Designing a nanobody against a Janus/Ocnus family protein

The target was a Janus/Ocnus family protein from Strongyloidea, possibly one domain of it: MPLADVPDVDIDPSGTFKYILIKCTDNSTKEEKHIVRGYYKCHFHADVLKVAREAVGSAFKLKCVGGGRIKHDNAAKDILVYGYSQV

The starting nanobody, numbered sequentially along its chain, was: QVQLVESGGSLVQPGGSLRLSCAASGRTSSILAMGWFRQAPGKEREFVAAILWKVSLANYADSAKGRFTLSRDNTKNTVYLQMNSLKPDDTAVYYCAASRQFSLSSDESDYAYWGQGTQVTVSS

Folding the sequences together gives this model.
């Protein structure tokens, strides 16, 4: 799977939850991009990172560079991104 | 030190479209988000839209939803505001702003750098 096929943003459609900003590196090409992941069921940055690793697979190296919170209501097309702290 | 330069402001008829640009120069590595605000005569400046710099995640004021679209050009350090279905109430000076915070904020105080503004006039 090429790096371009890793979704730039994968977040739950509703709720208030932690998100992380991840540097995603293709292990073979060394190309990089930033991606955002956030899931309602995850309580810590490490939980979100674990889910993200399982989803993108071992072809990529994921490094958490920071995180915060998202309040998302996809039905209303509303999103707040706040509380960012750099690791 | 970051410089922001807006362009594309014009006179358009109601129902028309316009594309604003904001080019960033200087120490742009400090930018984590970009926003657009607008100020109509006699009114306070208000939030229009914001986009995260590293990923294409955006939020819009209610007045902009469904009509305006933010986008980025990674190769030009530029964000665009595509404005469709323009109304007389959209008449304002439009300001580009940049934040050192990774946030989709409607609060002016979260934005460290500001452009000079570009005039948009919607009139029959």
């Amino acid at each position: 799977m090429p790096l371009a096929d890793v979704p730039d943003v994968d977040i739950d459609p509703s709720g208030t939850f932690k998100y992380i900003l991840i540097k995603c590196t293709d292990n073979s090409t060394k190309e990089e991009k930033h991606i955002v992941r956030g899931y309602y069921k995850c309580h810590f940055h490490a939980d979100v990172l674990k889910v993200a690793r399982e989803a993108v697979g071992s072809a990529f190296k994921l490094k958490c560079v920071g995180g915060g919170r998202i309040k998302h209501d996809n039905a209303a097309k509303d999103i707040l991104v706040y509380g960012y702290s750099q690791v | 030190q970051v410089q922001l330069v807006e362009s594309g402001g014009s006179l358009v008829q109601p129902g028309g479209s316009l594309r604003l640009s904001c080019a960033a120069s200087g120490r742009t590595s400090s930018i984590l988000a970009m926003g657009w605000f607008r100020q109509a005569p006699g009114k306070e400046r208000e939030f229009v839209a914001a986009i995260l710099w590293k990923v294409s995640l955006a939020n819009y004021a209610d007045s902009a939803k469904g009509r305006f679209t933010l986008s980025r050009d990674n190769t030009k350090n530029t964000v665009y505001l595509q404005m469709n279905s323009l109304k007389p109430d959209d008449t304002a000076v439009y300001y580009c702003a940049a934040s050192r915070q990774f946030s989709l904020s409607s609060d002016e105080s979260d934005y460290a750098y500001w452009g000079q503004g570009t005039q948009v006039t919607v009139s029959s």

All structures and binding effects below are model predictions, and experiments might show something different.

1. The first mutant, L52P/L57F/S103D, altered two binder loops. In CDR2, L57 had rested against target V9 and I79, while L52 and CDR3's S103 had only grazed target V81. Relative to the starting design, the predicted effect was strongly negative. No reliable binding pose emerged. Proline may have distorted CDR2, or phenylalanine may have crowded the target, but the swaps could not be judged separately.

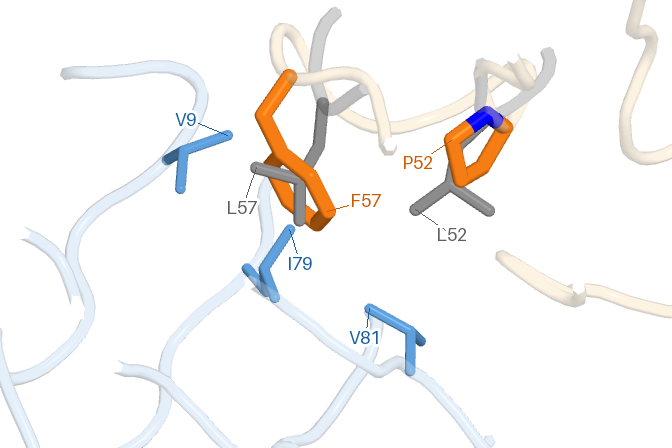
Binder swaps L57F and L52P, overlaid on the earlier pose near target V9, I79 and V81, with old side chains gray, new ones orange and target residues blue. Dashes in these pictures mark polar contacts in a single prediction; only those that persist from model to model count as bonds in the text.

2. L57K/A58D/N59L/S103N changed S103 and a stretch of CDR2 facing target I79. L57 had lain against that residue, A58 had brushed it, and N59 had both touched it and hydrogen-bonded to its backbone. This had a strongly negative predicted effect, and the binder could not be placed with confidence. Putting charges beside a hydrophobic patch while removing a hydrogen-bonding side chain was a plausible cause.

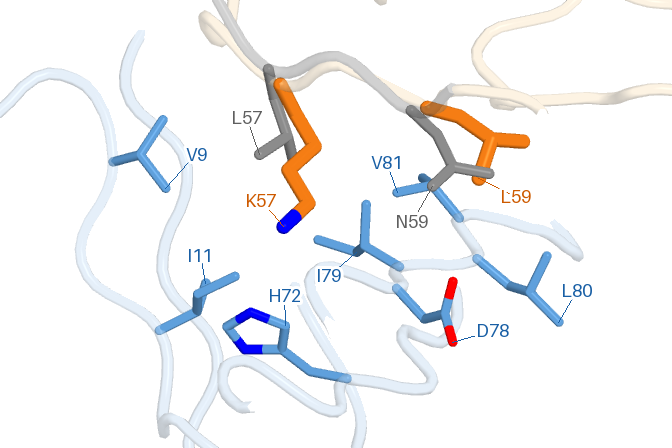
L57K and L57's neighbouring swap N59L, overlaid on the earlier pose near target V9, D78, I79 and V81.

3. V55M/N59W/F102L/L104F replaced N59 and other central binder residues. V55 had sat against target H34, I35 and V36, and F102 against target Y19, L21, V36 and Y84. L104 had touched target V81, their backbones sharing a hydrogen bond. The predicted effect was very negative, leaving no dependable pose. The replacements were all hydrophobic, which suggested that shape or hydrogen bonding mattered too.

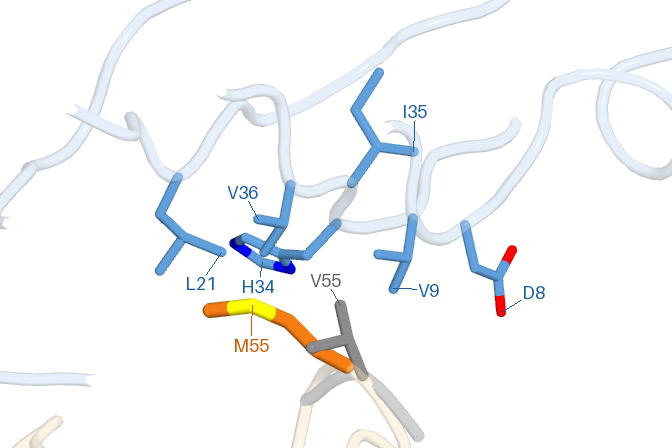
V55M, overlaid on the earlier pose near target V9, H34, I35 and V36.

4. In L52M/L57F/A58V/F102T, binder L52 and A58 had made only glancing contacts, whereas L57 had covered target V9 and I79, and F102 the patch around target Y19. The predicted effect was negative. The binding arrangement was uncertain, but small, polar threonine seemed a poor substitute for a ring on that largely hydrophobic patch. The other swaps may also have contributed.

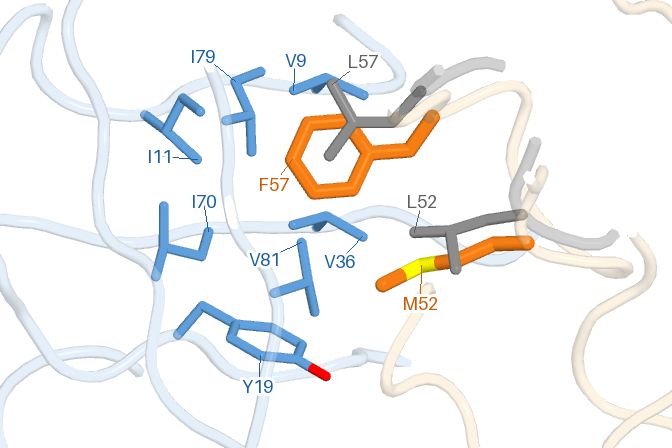
L57F and L52M with target residues including V9, Y19, I79 and V81.

5. S103L was a single swap in CDR3, where the binder's serine had just reached target V81. Its predicted effect was positive, and this mutant became the best design so far. Leucine touched V81 just as lightly, so its contacts did not explain the gain. It may have favored a useful loop shape between F102 and L104.

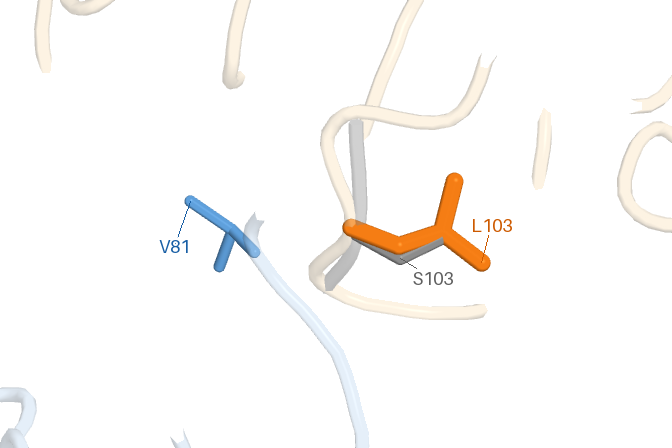
S103L beside target V81.

6. A58L/F102N/L104F was built on the S103L design. Binder A58 had skimmed target I79, L104 had paired with target V81, and F102 had lain among target Y19, L21, V36, V81 and Y84. The prediction showed a large negative effect and no trustworthy pose. Asparagine probably could not replace the ring's nonpolar surface, and the larger side chains at 58 and 104 may have added crowding.

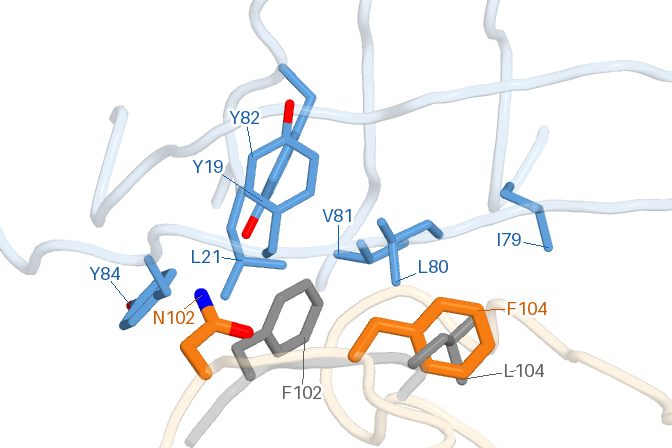
F102N and L104F, overlaid on the earlier pose near target Y19, L21, V81 and Y84.

7. V55T exchanged one methyl group for a hydroxyl. In the best design so far, this CDR2 valine had nestled against the target strand residues V9, H34, I35 and V36. The predicted effect was strongly negative, with no convincing pose. Because threonine and valine are nearly the same shape, polarity was the likely problem: burying a hydroxyl is costly unless it finds a hydrogen-bond partner.

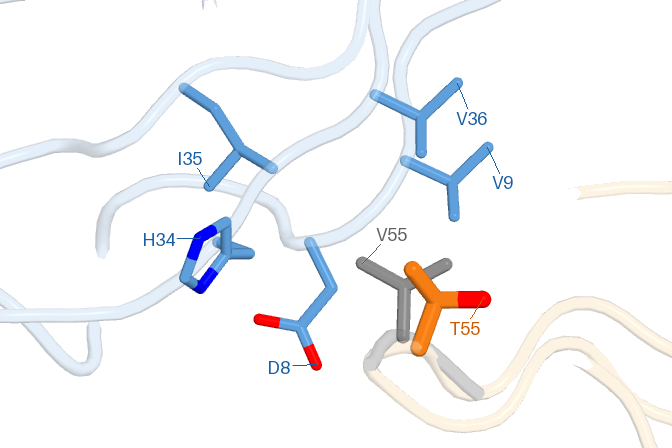
V55T with target D8, V9, H34, I35 and V36.

8. K54L/Q101L/S106P changed binder K54, which had leaned on target H34, and two CDR3 residues without lasting target contact. Here the predicted effect was positive, and all three swaps were carried forward. L54 kept the H34 contact, L101 stayed clear of the target, and P106 lightly touched target L80. Leucine may have suited the histidine ring better than charged lysine, or proline may have stiffened CDR3, but neither was tested alone.

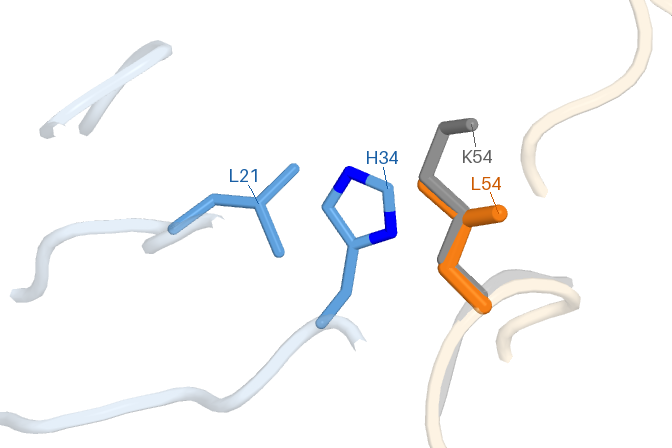
K54L with target L21 and H34.

9. L104M replaced the binder leucine that had met target V81 through both its side chain and a backbone hydrogen bond. The swap's predicted effect was negative. Methionine preserved both interactions and also reached target I79. Elsewhere, binder L32 settled against target Y84 and F102 gained a backbone hydrogen bond to target Y19, but V55 lost target H34 and F102 lost target V81. The longer, more flexible side chain may have shifted the interface, trading useful contacts for less useful ones.

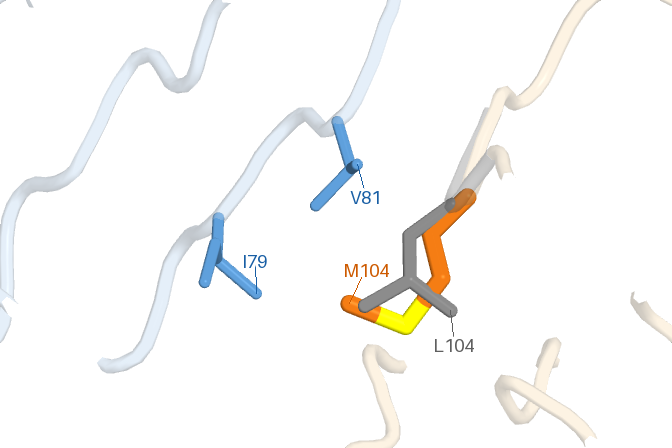
L104M with target I79 and V81.

10. L54Q/N59S/L104V changed the binder residues that had contacted target H34, I79 and V81, respectively. A strongly negative effect was predicted. Yet each new residue retained its partner, and the hydrogen bonds to the I79 and V81 backbones survived. The contact pattern therefore did not explain the loss, although the shorter serine and valine might have filled the interface less snugly.

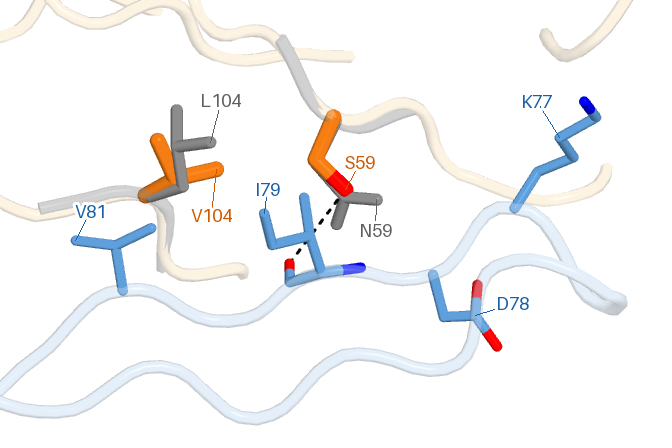
L104V and N59S with target K77, D78, I79 and V81.

11. L32K/M34V/L103E combined two CDR1 swaps with one in CDR3. Binder L32 had grazed target Y84, binder M34 had made no persistent contact, and L103 had brushed target V81. The predicted effect was roughly neutral, and the swaps were not kept. K32 and V34 had no stable target contact, while E103 still brushed V81. Binder V55 lost target V9 and H34, and F102 lost target V36. Positions 32 and 103 apparently lay far enough toward the edge to tolerate charge, at least in this combination.

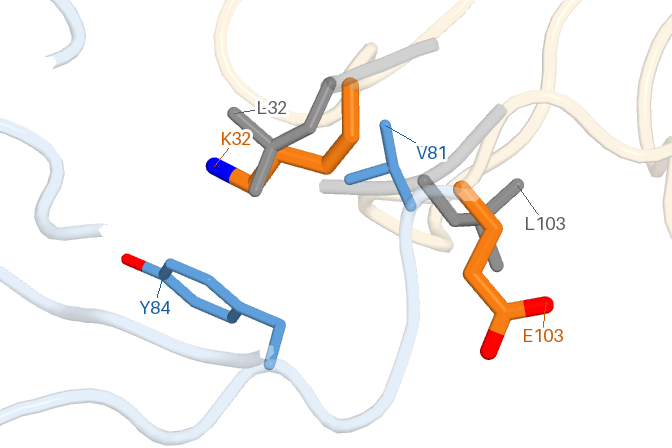
L103E and L32K with target V81 and Y84.

12. L54W/A58V/N59K/F102R altered the binder's contacts with target H34 (L54), I79 (A58 and N59) and the Y19 patch (F102). The predicted effect was heavily negative, and no pose was well supported. Arginine would have brought a charge into a largely nonpolar site, one possible cause alongside the bulky tryptophan and the loss of N59.

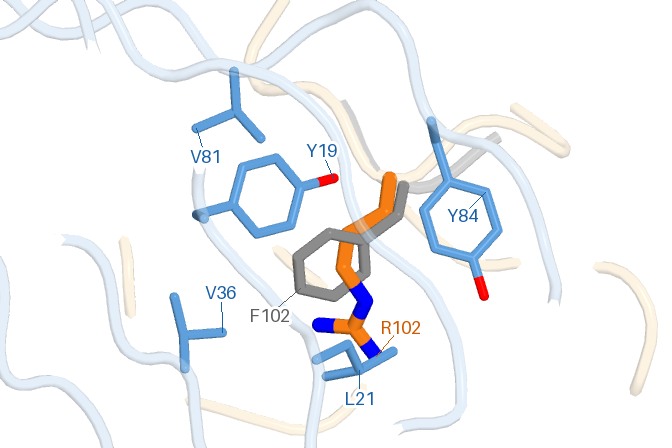
F102R, overlaid on the earlier pose near target Y19, L21, V36, V81 and Y84.

13. In L57V/N59L/F102V, binder L57 had covered target V9 and I79, N59 had bonded to the I79 backbone, and F102 had spanned the Y19 patch. The mutant had a strongly negative predicted effect and an unresolved binding mode. The valines may have been too short to fill these sites, and a leucine side chain at 59 could not form a hydrogen bond.

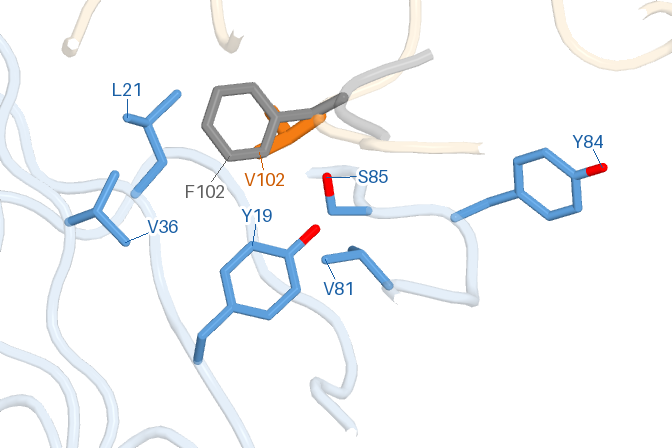
F102V with target residues including Y19, L21, V36 and Y84.

14. L54I/N59G/F102L/L103W again changed binder N59 and F102, together with L54, which had rested on target H34, and L103, which had skimmed target V81. Its predicted effect was sharply negative. The model found no credible placement. Glycine removed the side chain facing target I79 and leucine removed the ring at 102, and a tryptophan next door evidently did not make up for the combined changes.

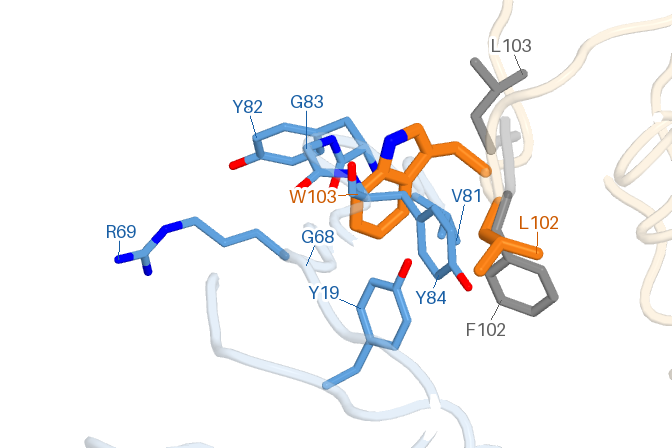
F102L and L103W, overlaid on the earlier pose near target Y19, V81, Y82 and Y84.

15. S56G/R100E/D110Q/A112D changed one CDR2 and three CDR3 residues, none of which had consistently touched the target. The predicted effect was positive, making this the best design so far. The new residues also stayed out of steady contact, but binder L52 now sat firmly against target V81. The benefit was probably indirect, perhaps through an easier CDR2 turn at glycine or the more negative charge of CDR3, and could not be assigned to one swap.

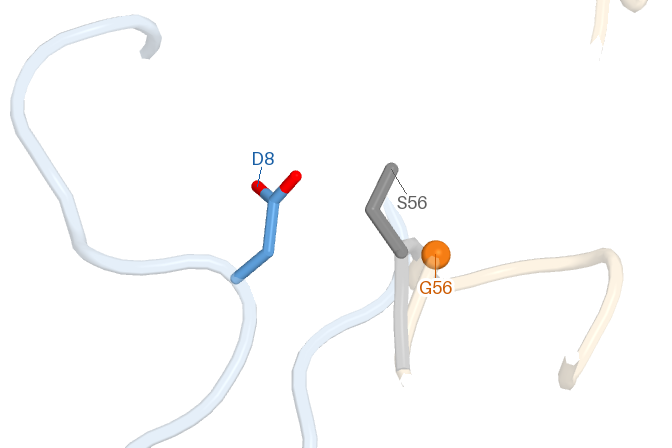
S56G near target D8.

16. L57P/F102L/S105V was made on that new background. Binder L57 had lain on target V9 and I79, F102 had filled the Y19 patch, and S105 had just reached target L80. The effect was predicted to be strongly negative, with the pose left in doubt. Proline may have bent CDR2 unfavorably, and leucine lacked the flat aromatic face of phenylalanine.

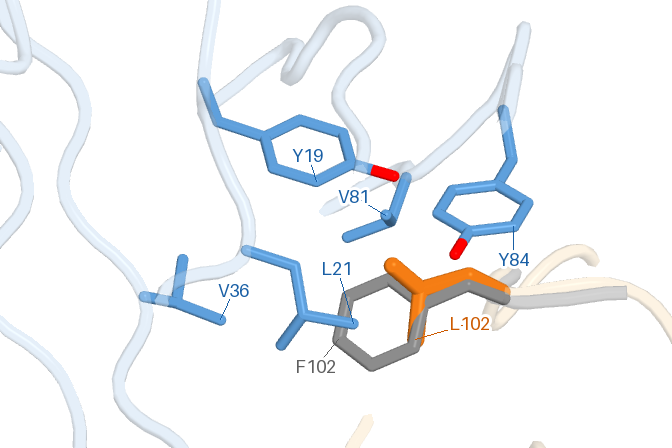
F102L, overlaid on the earlier pose near target Y19, L21, V36, V81 and Y84.

17. L52M/N59I/F102V/L103M changed binder L52 and L103, which had touched target V81 firmly and lightly, respectively, as well as N59 at target I79 and F102 at the Y19 patch. The predicted effect was very negative, and the binder moved. V102 only grazed target Y84, while M52 reached target Y19 and V36, and M103 met target Y19, L21, G66 and G67. I59 touched I79 without the hydrogen bond. Binder V55 lost target V9, L57 lost target I79, and L104 lost its backbone bond to target V81. The methionines seemed to take over the vacated patch at the expense of the original alignment.

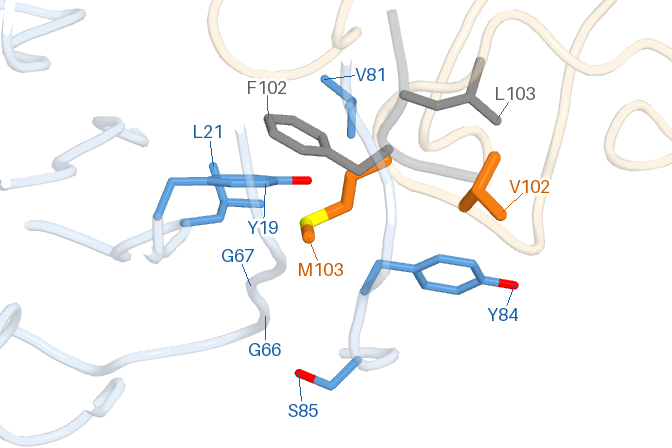
F102V and L103M with target residues including Y19, L21, G66, G67 and Y84.

18. F102L/L103G/L104M rewrote the binder segment that had covered the target's Y19 patch and paired with its V81 backbone. This gave a large negative predicted effect and no reliable pose. L104M had already been unfavorable alone, and losing the ring while loosening the backbone with glycine probably added to the cost.

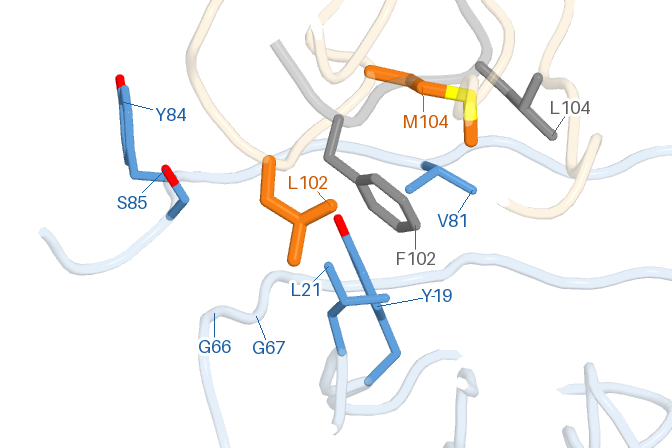
F102L and L104M, overlaid on the earlier pose near target Y19, L21, V81 and Y84.

The best design overall was mutant 15, which carried K54L/S56G/R100E/Q101L/S103L/S106P/D110Q/A112D. Its predicted binding was far better than that of the start, and its interface was modelled with confidence.

Its sequence was: QVQLVESGGSLVQPGGSLRLSCAASGRTSSILAMGWFRQAPGKEREFVAAILWLVGLANYADSAKGRFTLSRDNTKNTVYLQMNSLKPDDTAVYYCAASELFLLSPDESQYDYWGQGTQVTVSS

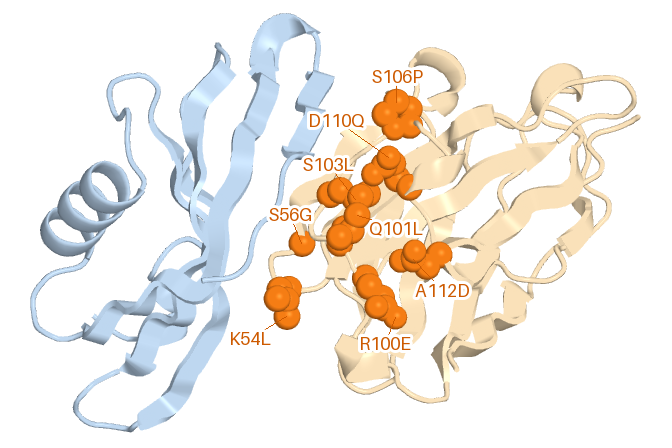
The whole final complex, with the target pale blue, the binder pale orange and the side chains that differ from the start as orange spheres.

The predictions favored a binder that covered the target's hydrophobic strand residues and hydrogen-bonded to their backbone. The clearest preferences, each tested by a single swap, were valine over threonine at binder position 55, against target V9, H34, I35 and V36, and leucine over methionine at 104, paired with target V81. They also favored keeping aromatic F102 on target Y19, L21, V36, V81 and Y84, aliphatic L57 on target V9 and I79, and hydrogen-bonding N59 at target I79. Every mutant that changed one of these three fared worse, though always with other swaps present.

Around this core, binder L52 met target V81 and L54 met target H34. Framework K65 formed a salt bridge with target D78 and hydrogen bonds to the backbone of target A76 and K77. Binder D62 lay near the like-charged D78, but neither framework position was varied.

The predicted gains came from the rim and from loop positions without steady target contact, including leucine in place of serine at 103. The predictions favored making changes there, while avoiding polarity at 55, loss of the ring at 102, and changes of size or chemistry at 57, 59 and 104.